Scientist: The target is an ABC transporter domain-containing protein, or possibly one domain of it.

Target sequence: METIALNDLTIGYHHNCIAAHLQASLSAGTLTCLLGSNGMGKSTLLNTMSGALPPLGGTVDIAGKSIAAYSAKALAKQMSIVLTRPITVQQLCVNELVALGRYPYTDHWGRLTSHDETIVMESLSLVGMQAFSQRKVGTLSDGERQKVMIAKALAQQTPIILLDEPTAFLDFPSKIDMLKLLKHLAHRLQKTILLSTHDLAFALKMADNLWLMQAGKLHEGTPKQLADTGLLANYIHQKDVTFNPQTMEISYQSKVDI

Starting nanobody: EVQLVESGGGLVQTGDSLRLSCAASGSIFNDASLAWFRQAPGKQRELVARVFVLGLLEYADFAKVRFTISRDTAKQTVYLQMSSLRPEDTAVYYCAVLRGDRQYWGQGTQVTVSS

Computed backbone of the complex, before any changes:
């Protein structure tokens, strides 16, 4: 059953249409990777799906209901988002920042329970940042801050998680660990997870489904389905890269400039 | 005060199975991370398995295939099902509860696996 859907969705800014008439959906229990060249509208799509940017046309629906009809608190129980924007809350301790993910569940007085505190600590443990709980956010590296922002989204306990380049600041082992965690969350807790990434090899290997933004259009399917249509090959063969659709392997052509 | 009582330990043969239980008073398990740890003679206490409030399970590498953690919310009990036991699994097994930033420990139950 679909959990979030794009219904004839047009995205852009004011009169500058980036992509029109998008039709796609995500299902519970799936990890989907959003692919596309820089400037093709990946972040615009994610911001539109989150409700931060109004669509130029069409709707984004959660369980058949437009996100425009949700209150901010109700939407925050359905969807969490991790963006790559700089964070200006440098004086907060890490555990306090992650605890902001519990806001949708606090009572009128905004008090955290023992349950909320446990979830905050578990979320930090899952991203490997539990030792940093009392550290000031302003002292974190970019990679550490990204992990903390993912922990905040985990603490929000939403069925839908949207992530904009969540591994961009992570070293290779941390990137693998993060993608394994996200896939595990999707499969075991039946979460709907959509992440954008430039790491095509990991997307082909780890994703259950792909969303490919190309030429103002959005194509959806499994990695195998998109390989069989030639769409992946067309996207990949843009520069110094070859793709074998039978093995799902990517080979980088060596470029020797002397 | 949280009281944790482990049971089900004992002496078994290599290849046997054993089920550990840990019971708690009240509803503490509903709001807490639940874990089994073990400590072999001369070694540090190490994680065996954990159930997160978030709904995930975590296993140490040695436990991933042979051990299963589970909980019964109605009975306020957490279990560790151990199969294909080896002499290297000989240790005191501890039930642990993480609630907020505090940890609570049981007294432990001895598991001894003979050759």
């Amino acid at each position: 059953m679909e959990t979030i859907a794009l219904n004839d969705l047009t995205i852009g800014y004011h009169h500058n249409c980036i992509a029109a008439h998008l039709q796609a959906s995500l299902s519970a229990g799936t990890l989907t990777c959003l692919l596309g060249s820089n400037g093709m509208g990946k972040s615009t799509l994610l911001n539109t799906m989150s409700g931060a940017l109004p669509p130029l046309g069409g709707t984004v629906d959660i369980a058949g209901k437009s996100i425009a009809a949700y209150s901010a608190k109700a939407l925050a129980k359905q969807m969490s988002i991790v963006l790559t924007r700089p964070i200006t809350v440098q004086q907060l301790c890490v555990n306090e920042l992650v605890a902001l993910g519990r806001y949708p569940y606090t009572d009128h007085w905004g008090r955290l329970t023992s349950h909320d505190e446990t979830i905050v600590m578990e979320s930090l443990s899952l991203v490997g940042m539990q030792a940093f709980s009392q550290r000031k956010v302003g002292t974190l590296s970019d990679g550490e801050r990204q992990k903390v922002m993912i922990a905040k989204a985990l603490a929000q306990q939403t069925p839908i998680i949207l992530l904009d380049e969540p591994t961009a600041f992570l070293d290779f082992p941390s990137k693998i660990d993060m993608l394994k965690l996200l896939k595990h969350l999707a499969h075991r807790l039946q979460k709907t997870i959509l992440l954008s990434t430039h790491d095509l090899a990991f997307a082909l290997k780890m994703a259950d489904n792909l969303w490919l933004m190309q030429a103002g259009k959005l194509h959806e399917g499994t990695p195998k389905q998109l390989a069989d249509t030639g769409l992946l090959a067309n996207y990949i063969h843009q520069k110094d890269v070859t793709f074998n659709p039978q093995t799902m392997e990517i080979s980088y052509q060596s470029k020797v400039d002397i | 005060e949280v009281q944790l009582v482990e049971s089900g330990g004992g002496l078994v043969q290599t290849g046997d199975s054993l089920r550990l239980s840990c019971a708690a008073s009240g509803s503490i398990f509903n709001d807490a991370s639940l874990a089994w740890f073990r400590q072999a003679p001369g070694k540090q206490r190490e994680l065996v398995a954990r159930v997160f409030v978030l709904g995930l399970l975590e296993y140490a590498d040695f436990a991933k295939v042979r051990f299963t953690i589970s909980r019964d919310t109605a009975k306020q009990t957490v279990y560790l099902q151990m199969s294909s036991l080896r002499p290297e699994d000989t240790a005191v097994y501890y039930c642990a509860v993480l609630r907020g930033d505090r940890q609570y420990w049981g007294q432990g139950t001895q598991v001894t696996v003979s050759s």

Colleague: Every structure and outcome here reflects a model's prediction of the interface, and none comes from an experiment.

Scientist: Numbering sequentially along each chain, the first round is F52→Q in the binder's CDR2. How does it fare?

Colleague: It ranks worse than the starting design. An aromatic ring gives way to a flexible, polar amide. Neither version can be placed reliably on the target, so no particular contact accounts for the difference.

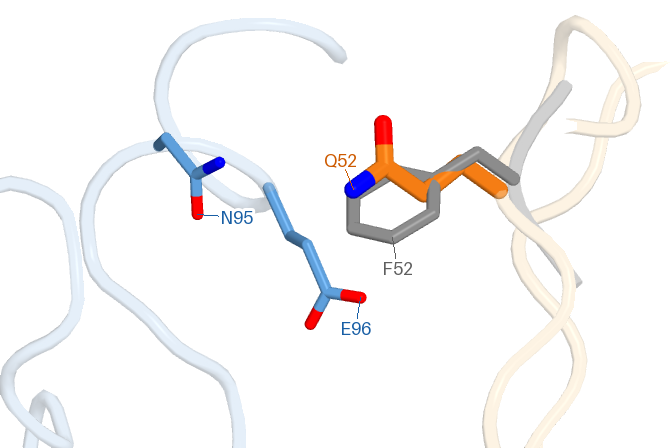
F52→Q near target N95 and E96, with the old binder overlaid on the new pose; in close-ups the old side chain is gray, the new one orange and target residues blue. The close-ups each come from a single predicted structure, whose polar contacts are dashed; the text goes by what most predictions agree on, which may be fewer bonds.

Scientist: What about G55→Q in the same loop?

Colleague: Predicted affinity falls. Glycine allows backbone turns that other residues find awkward, so glutamine may strain the loop, though the uncertain pose leaves that a guess.

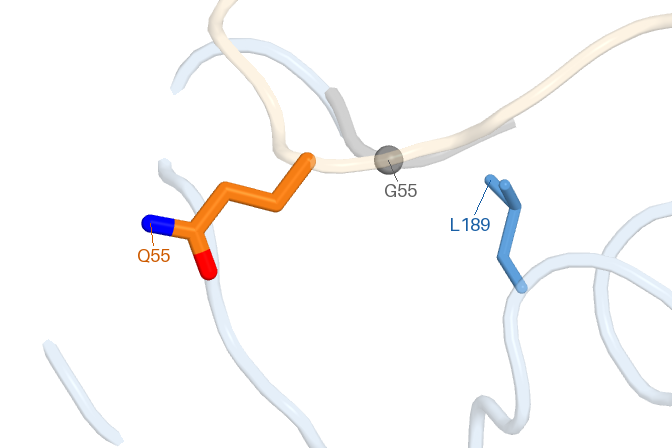
G55→Q, shown with target L189.

Scientist: And D31→N, in CDR1?

Colleague: That is predicted to be harmful. Asparagine keeps roughly the shape of aspartate while dropping its negative charge. With the binder's placement unresolved, I can't say what that charge faces.

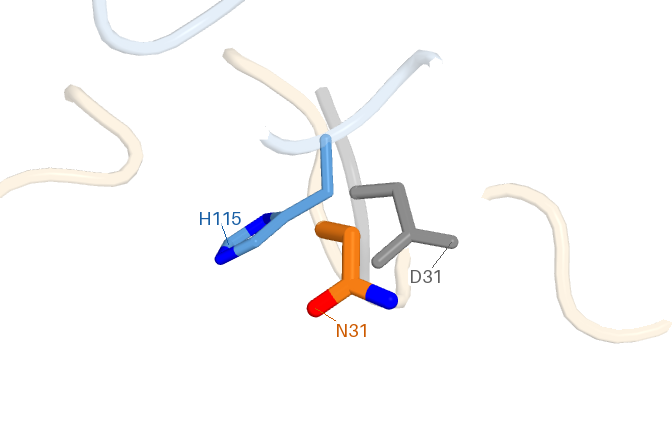
D31→N beside target H115.

Scientist: How does R50→V do, at the start of CDR2?

Colleague: It ranks worse. A long, positively charged side chain becomes a short, branched hydrophobic one, and there are no trustworthy contacts to explain the result.

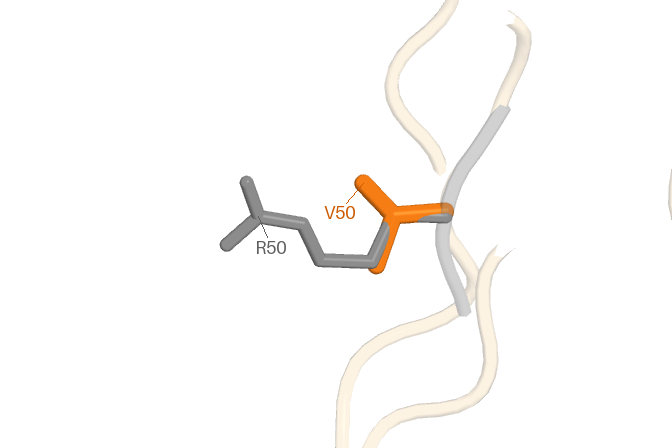
R50→V, with the old binder overlaid on the new pose and no target residue near enough to draw.

Scientist: Next comes V53→Q, also in CDR2.

Colleague: Predicted affinity decreases. Glutamine is longer and more polar than valine, and costlier to bury without a hydrogen-bonding partner. Whether it is buried here is unclear.

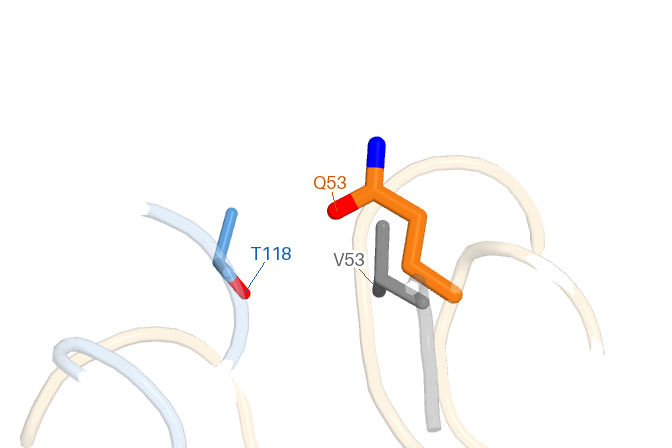
V53→Q near target T118, with the old binder overlaid on the new pose.

Scientist: What does D31→S do?

Colleague: It is predicted to be harmless, ranking about level with the start, which remains the incumbent. Serine also removes the charge, so charge loss alone seems a poor explanation for the asparagine result. The pose stays uncertain.

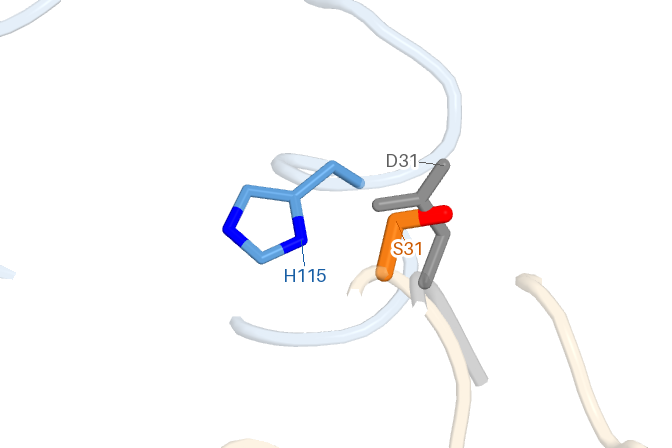
D31→S beside target H115.

Scientist: And R50→I?

Colleague: Predicted affinity drops below the incumbent's. Both branched hydrophobic replacements lose to arginine, hinting that its length or polarity is useful, but neither gives a dependable view of the interface.

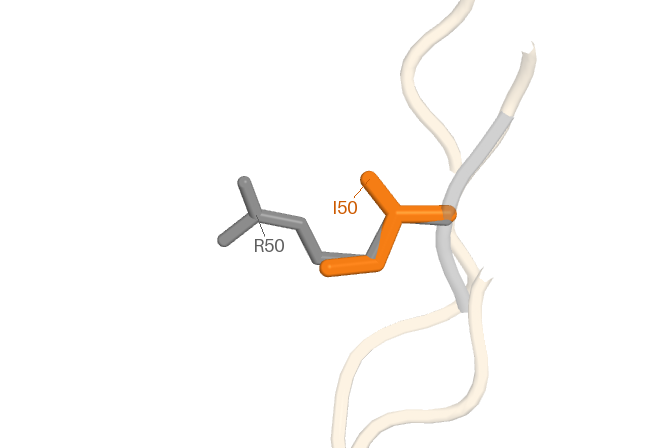
R50→I, with the old binder overlaid on the new pose and no target residue within drawing range.

Scientist: How about D31→I?

Colleague: This one ranks worse. Isoleucine puts a branched hydrocarbon where a small acid sits. The binder still has no settled placement, so the cause is open.

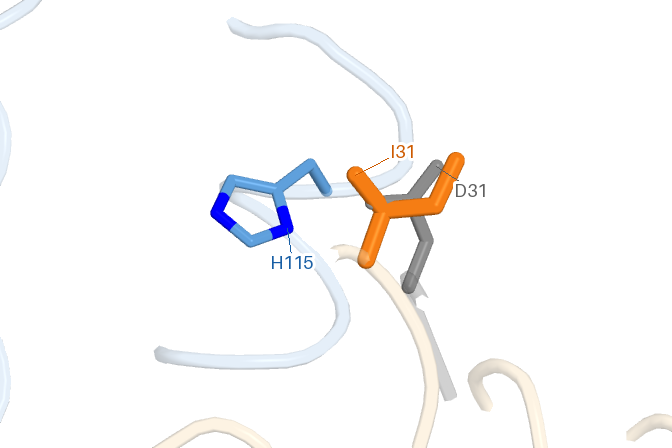
D31→I beside target H115.

Scientist: Back in CDR2, what happens with L54→N?

Colleague: The mutation is predicted to be harmful. Asparagine is similar to leucine in size but polar, so it may give up useful hydrophobic surface. The modelled complex is too doubtful to confirm that.

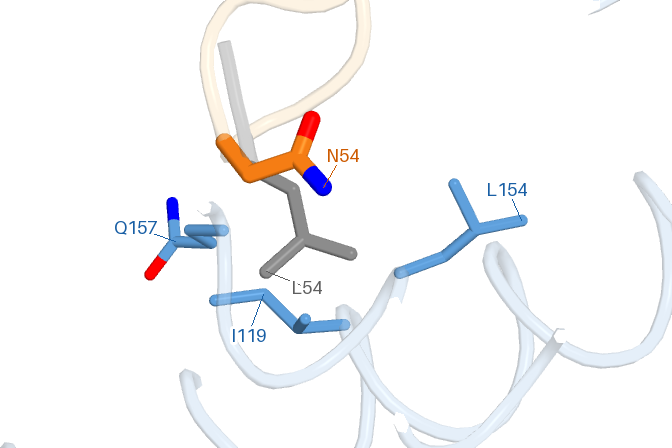
L54→N near target I119, L154 and Q157, with the old binder overlaid on the new pose.

Scientist: Then G55→F?

Colleague: Predicted affinity decreases. An aromatic side chain and a polar one both lose to glycine, which could reflect limited room or a need for backbone flexibility. That is inference, without reliable contacts.

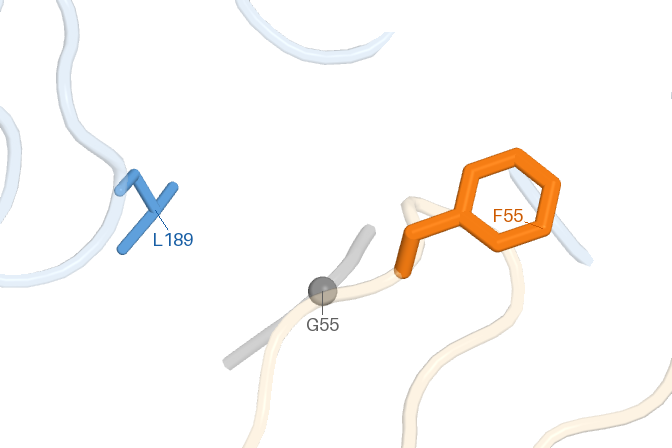
G55→F, shown with target L189.

Scientist: Moving to CDR3, what about G100→E?

Colleague: It ranks worse, and the starting design stays the incumbent. Glutamate restricts the backbone and adds a negative charge next to the binder's own D101. Either might matter, but the pose is too uncertain to tell.

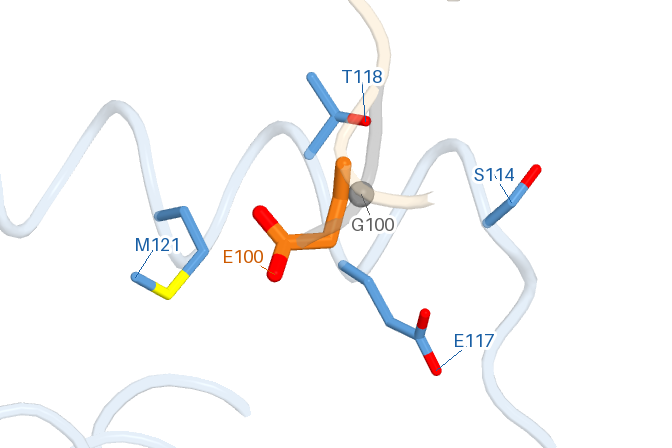
G100→E among target S114, E117, T118 and M121.

Scientist: And its neighbor, R99→Y?

Colleague: Predicted affinity rises sharply, and this becomes the incumbent. The binder now has a well-defined pose, with Y99 resting against target S114 and H115 in a helical stretch. A flat ring may suit that histidine better than a flexible, charged arginine does, although there are no reliable arginine contacts to compare.

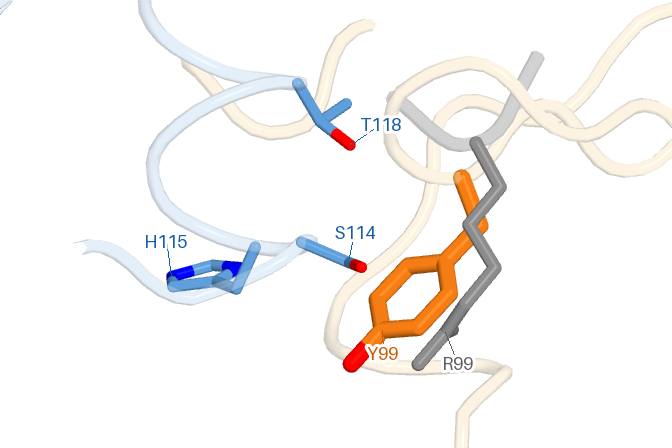
R99→Y with target S114, H115 and T118.

Scientist: With Y99 in place, how does F52→Y fare?

Colleague: It ranks worse than the incumbent. Both rings lie against target E122 and L126, so the contacts don't explain the drop. Perhaps the added hydroxyl is costly to strip of water beside the leucine. F52 stays.

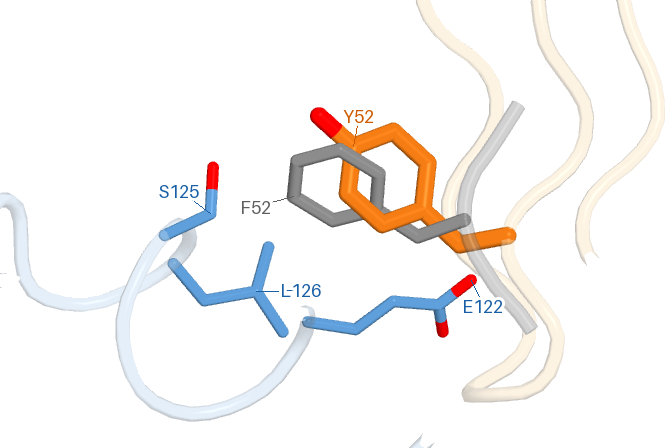
F52→Y with target E122, S125 and L126.

Scientist: What about L56→M, in CDR2?

Colleague: It is predicted to be helpful and is carried forward. Leucine touches target L126, H184, L185, R188 and L189, a helical patch rich in leucine. Methionine keeps those partners except R188 in this model. Since it gains no new one, the benefit may come from an unbranched, flexible chain fitting the hydrophobic surface more comfortably.

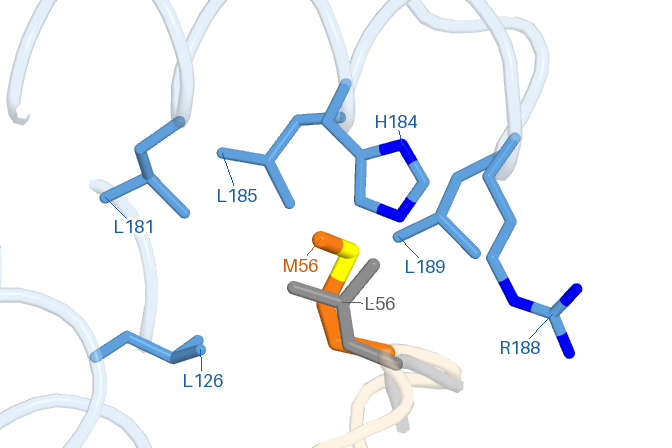
L56→M among target L126, L181, H184, L185, R188 and L189.

Scientist: On that background, what does D31→E do?

Colleague: Predicted affinity increases, making this the incumbent. Both residues sit against target H115 and make a backbone hydrogen bond to it, so the contacts show no clear reason. Glutamate's extra reach might position it better beside the histidine. The earlier mutations here precede Y99 and M56, so they aren't directly comparable.

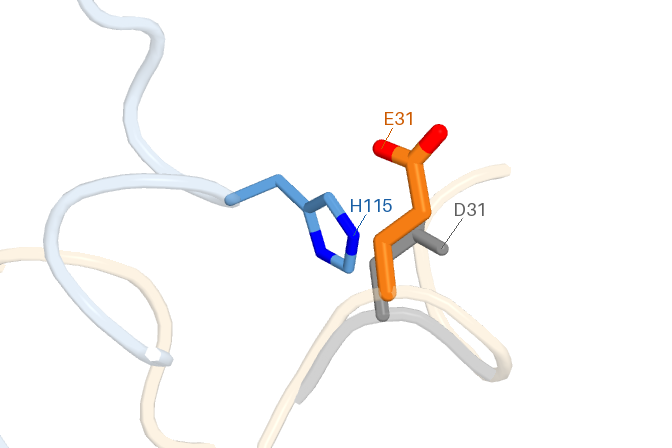
D31→E beside target H115.

Scientist: And F52→Y, now with E31 and M56 present?

Colleague: It ranks worse, so F52 is kept. Phenylalanine here contacts target E122, S125 and L126. Tyrosine retains them and adds a hydrogen bond to S125, which apparently fails to repay the cost of accommodating its hydroxyl. Every replacement tried at this position is more polar than phenylalanine, and each loses.

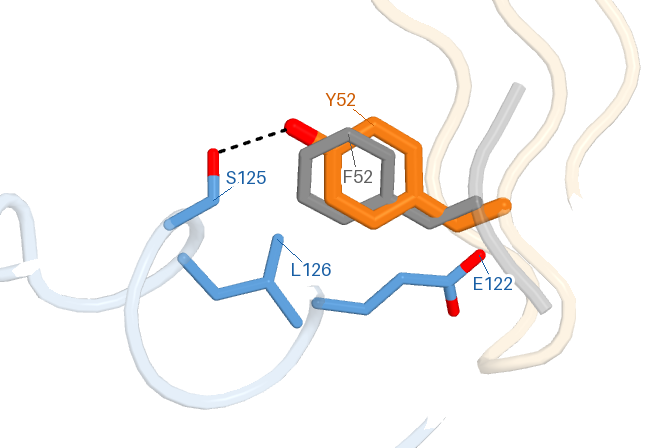
F52→Y in the binder carrying E31 and M56, with target E122, S125 and L126.

Scientist: Which design is best overall?

Colleague: The one combining R99→Y, L56→M and D31→E. It ranks far better than the start, and its interface is confidently predicted.

Final nanobody: EVQLVESGGGLVQTGDSLRLSCAASGSIFNEASLAWFRQAPGKQRELVARVFVLGMLEYADFAKVRFTISRDTAKQTVYLQMSSLRPEDTAVYYCAVLYGDRQYWGQGTQVTVSS

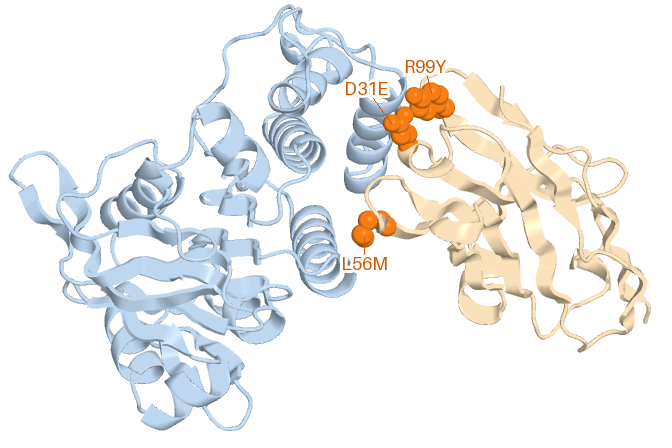
The whole final complex, with the target pale blue, the binder pale orange and side chains that differ from the start as orange spheres.

Scientist: So what does this target want from a binder?

Colleague: The predictions favor a binder that covers a mostly helical face. At target S114 and H115, they favor tyrosine at binder position 99, the mutation with the largest effect, with glutamate at 31 also against H115. Binder G100 makes backbone hydrogen bonds to target S114 and T118.

In CDR2 they favor hydrophobic side chains. Binder F52 lies against target E122, S125 and L126. V53 and L54 both meet target I119 and E122, and L54 also reaches S123 and Q157. M56 covers the leucine-rich patch and, in the final model, touches target R188, as does binder L57. Hydrogen bonds complete the fit: binder S33 and the backbones of V53 and L54 engage target E122, while the G55 backbone engages R188.

The predictions argue against tyrosine at binder position 52, even when it offers a hydrogen bond. More tentatively, since these comparisons lack dependable poses, they disfavor polar amides at 52 to 54, replacing G55 or G100, valine or isoleucine at 50, and asparagine or isoleucine at 31. Binder D101 sits near the like-charged target E117, a possible repulsion that no round tests, so further negative charge there calls for caution.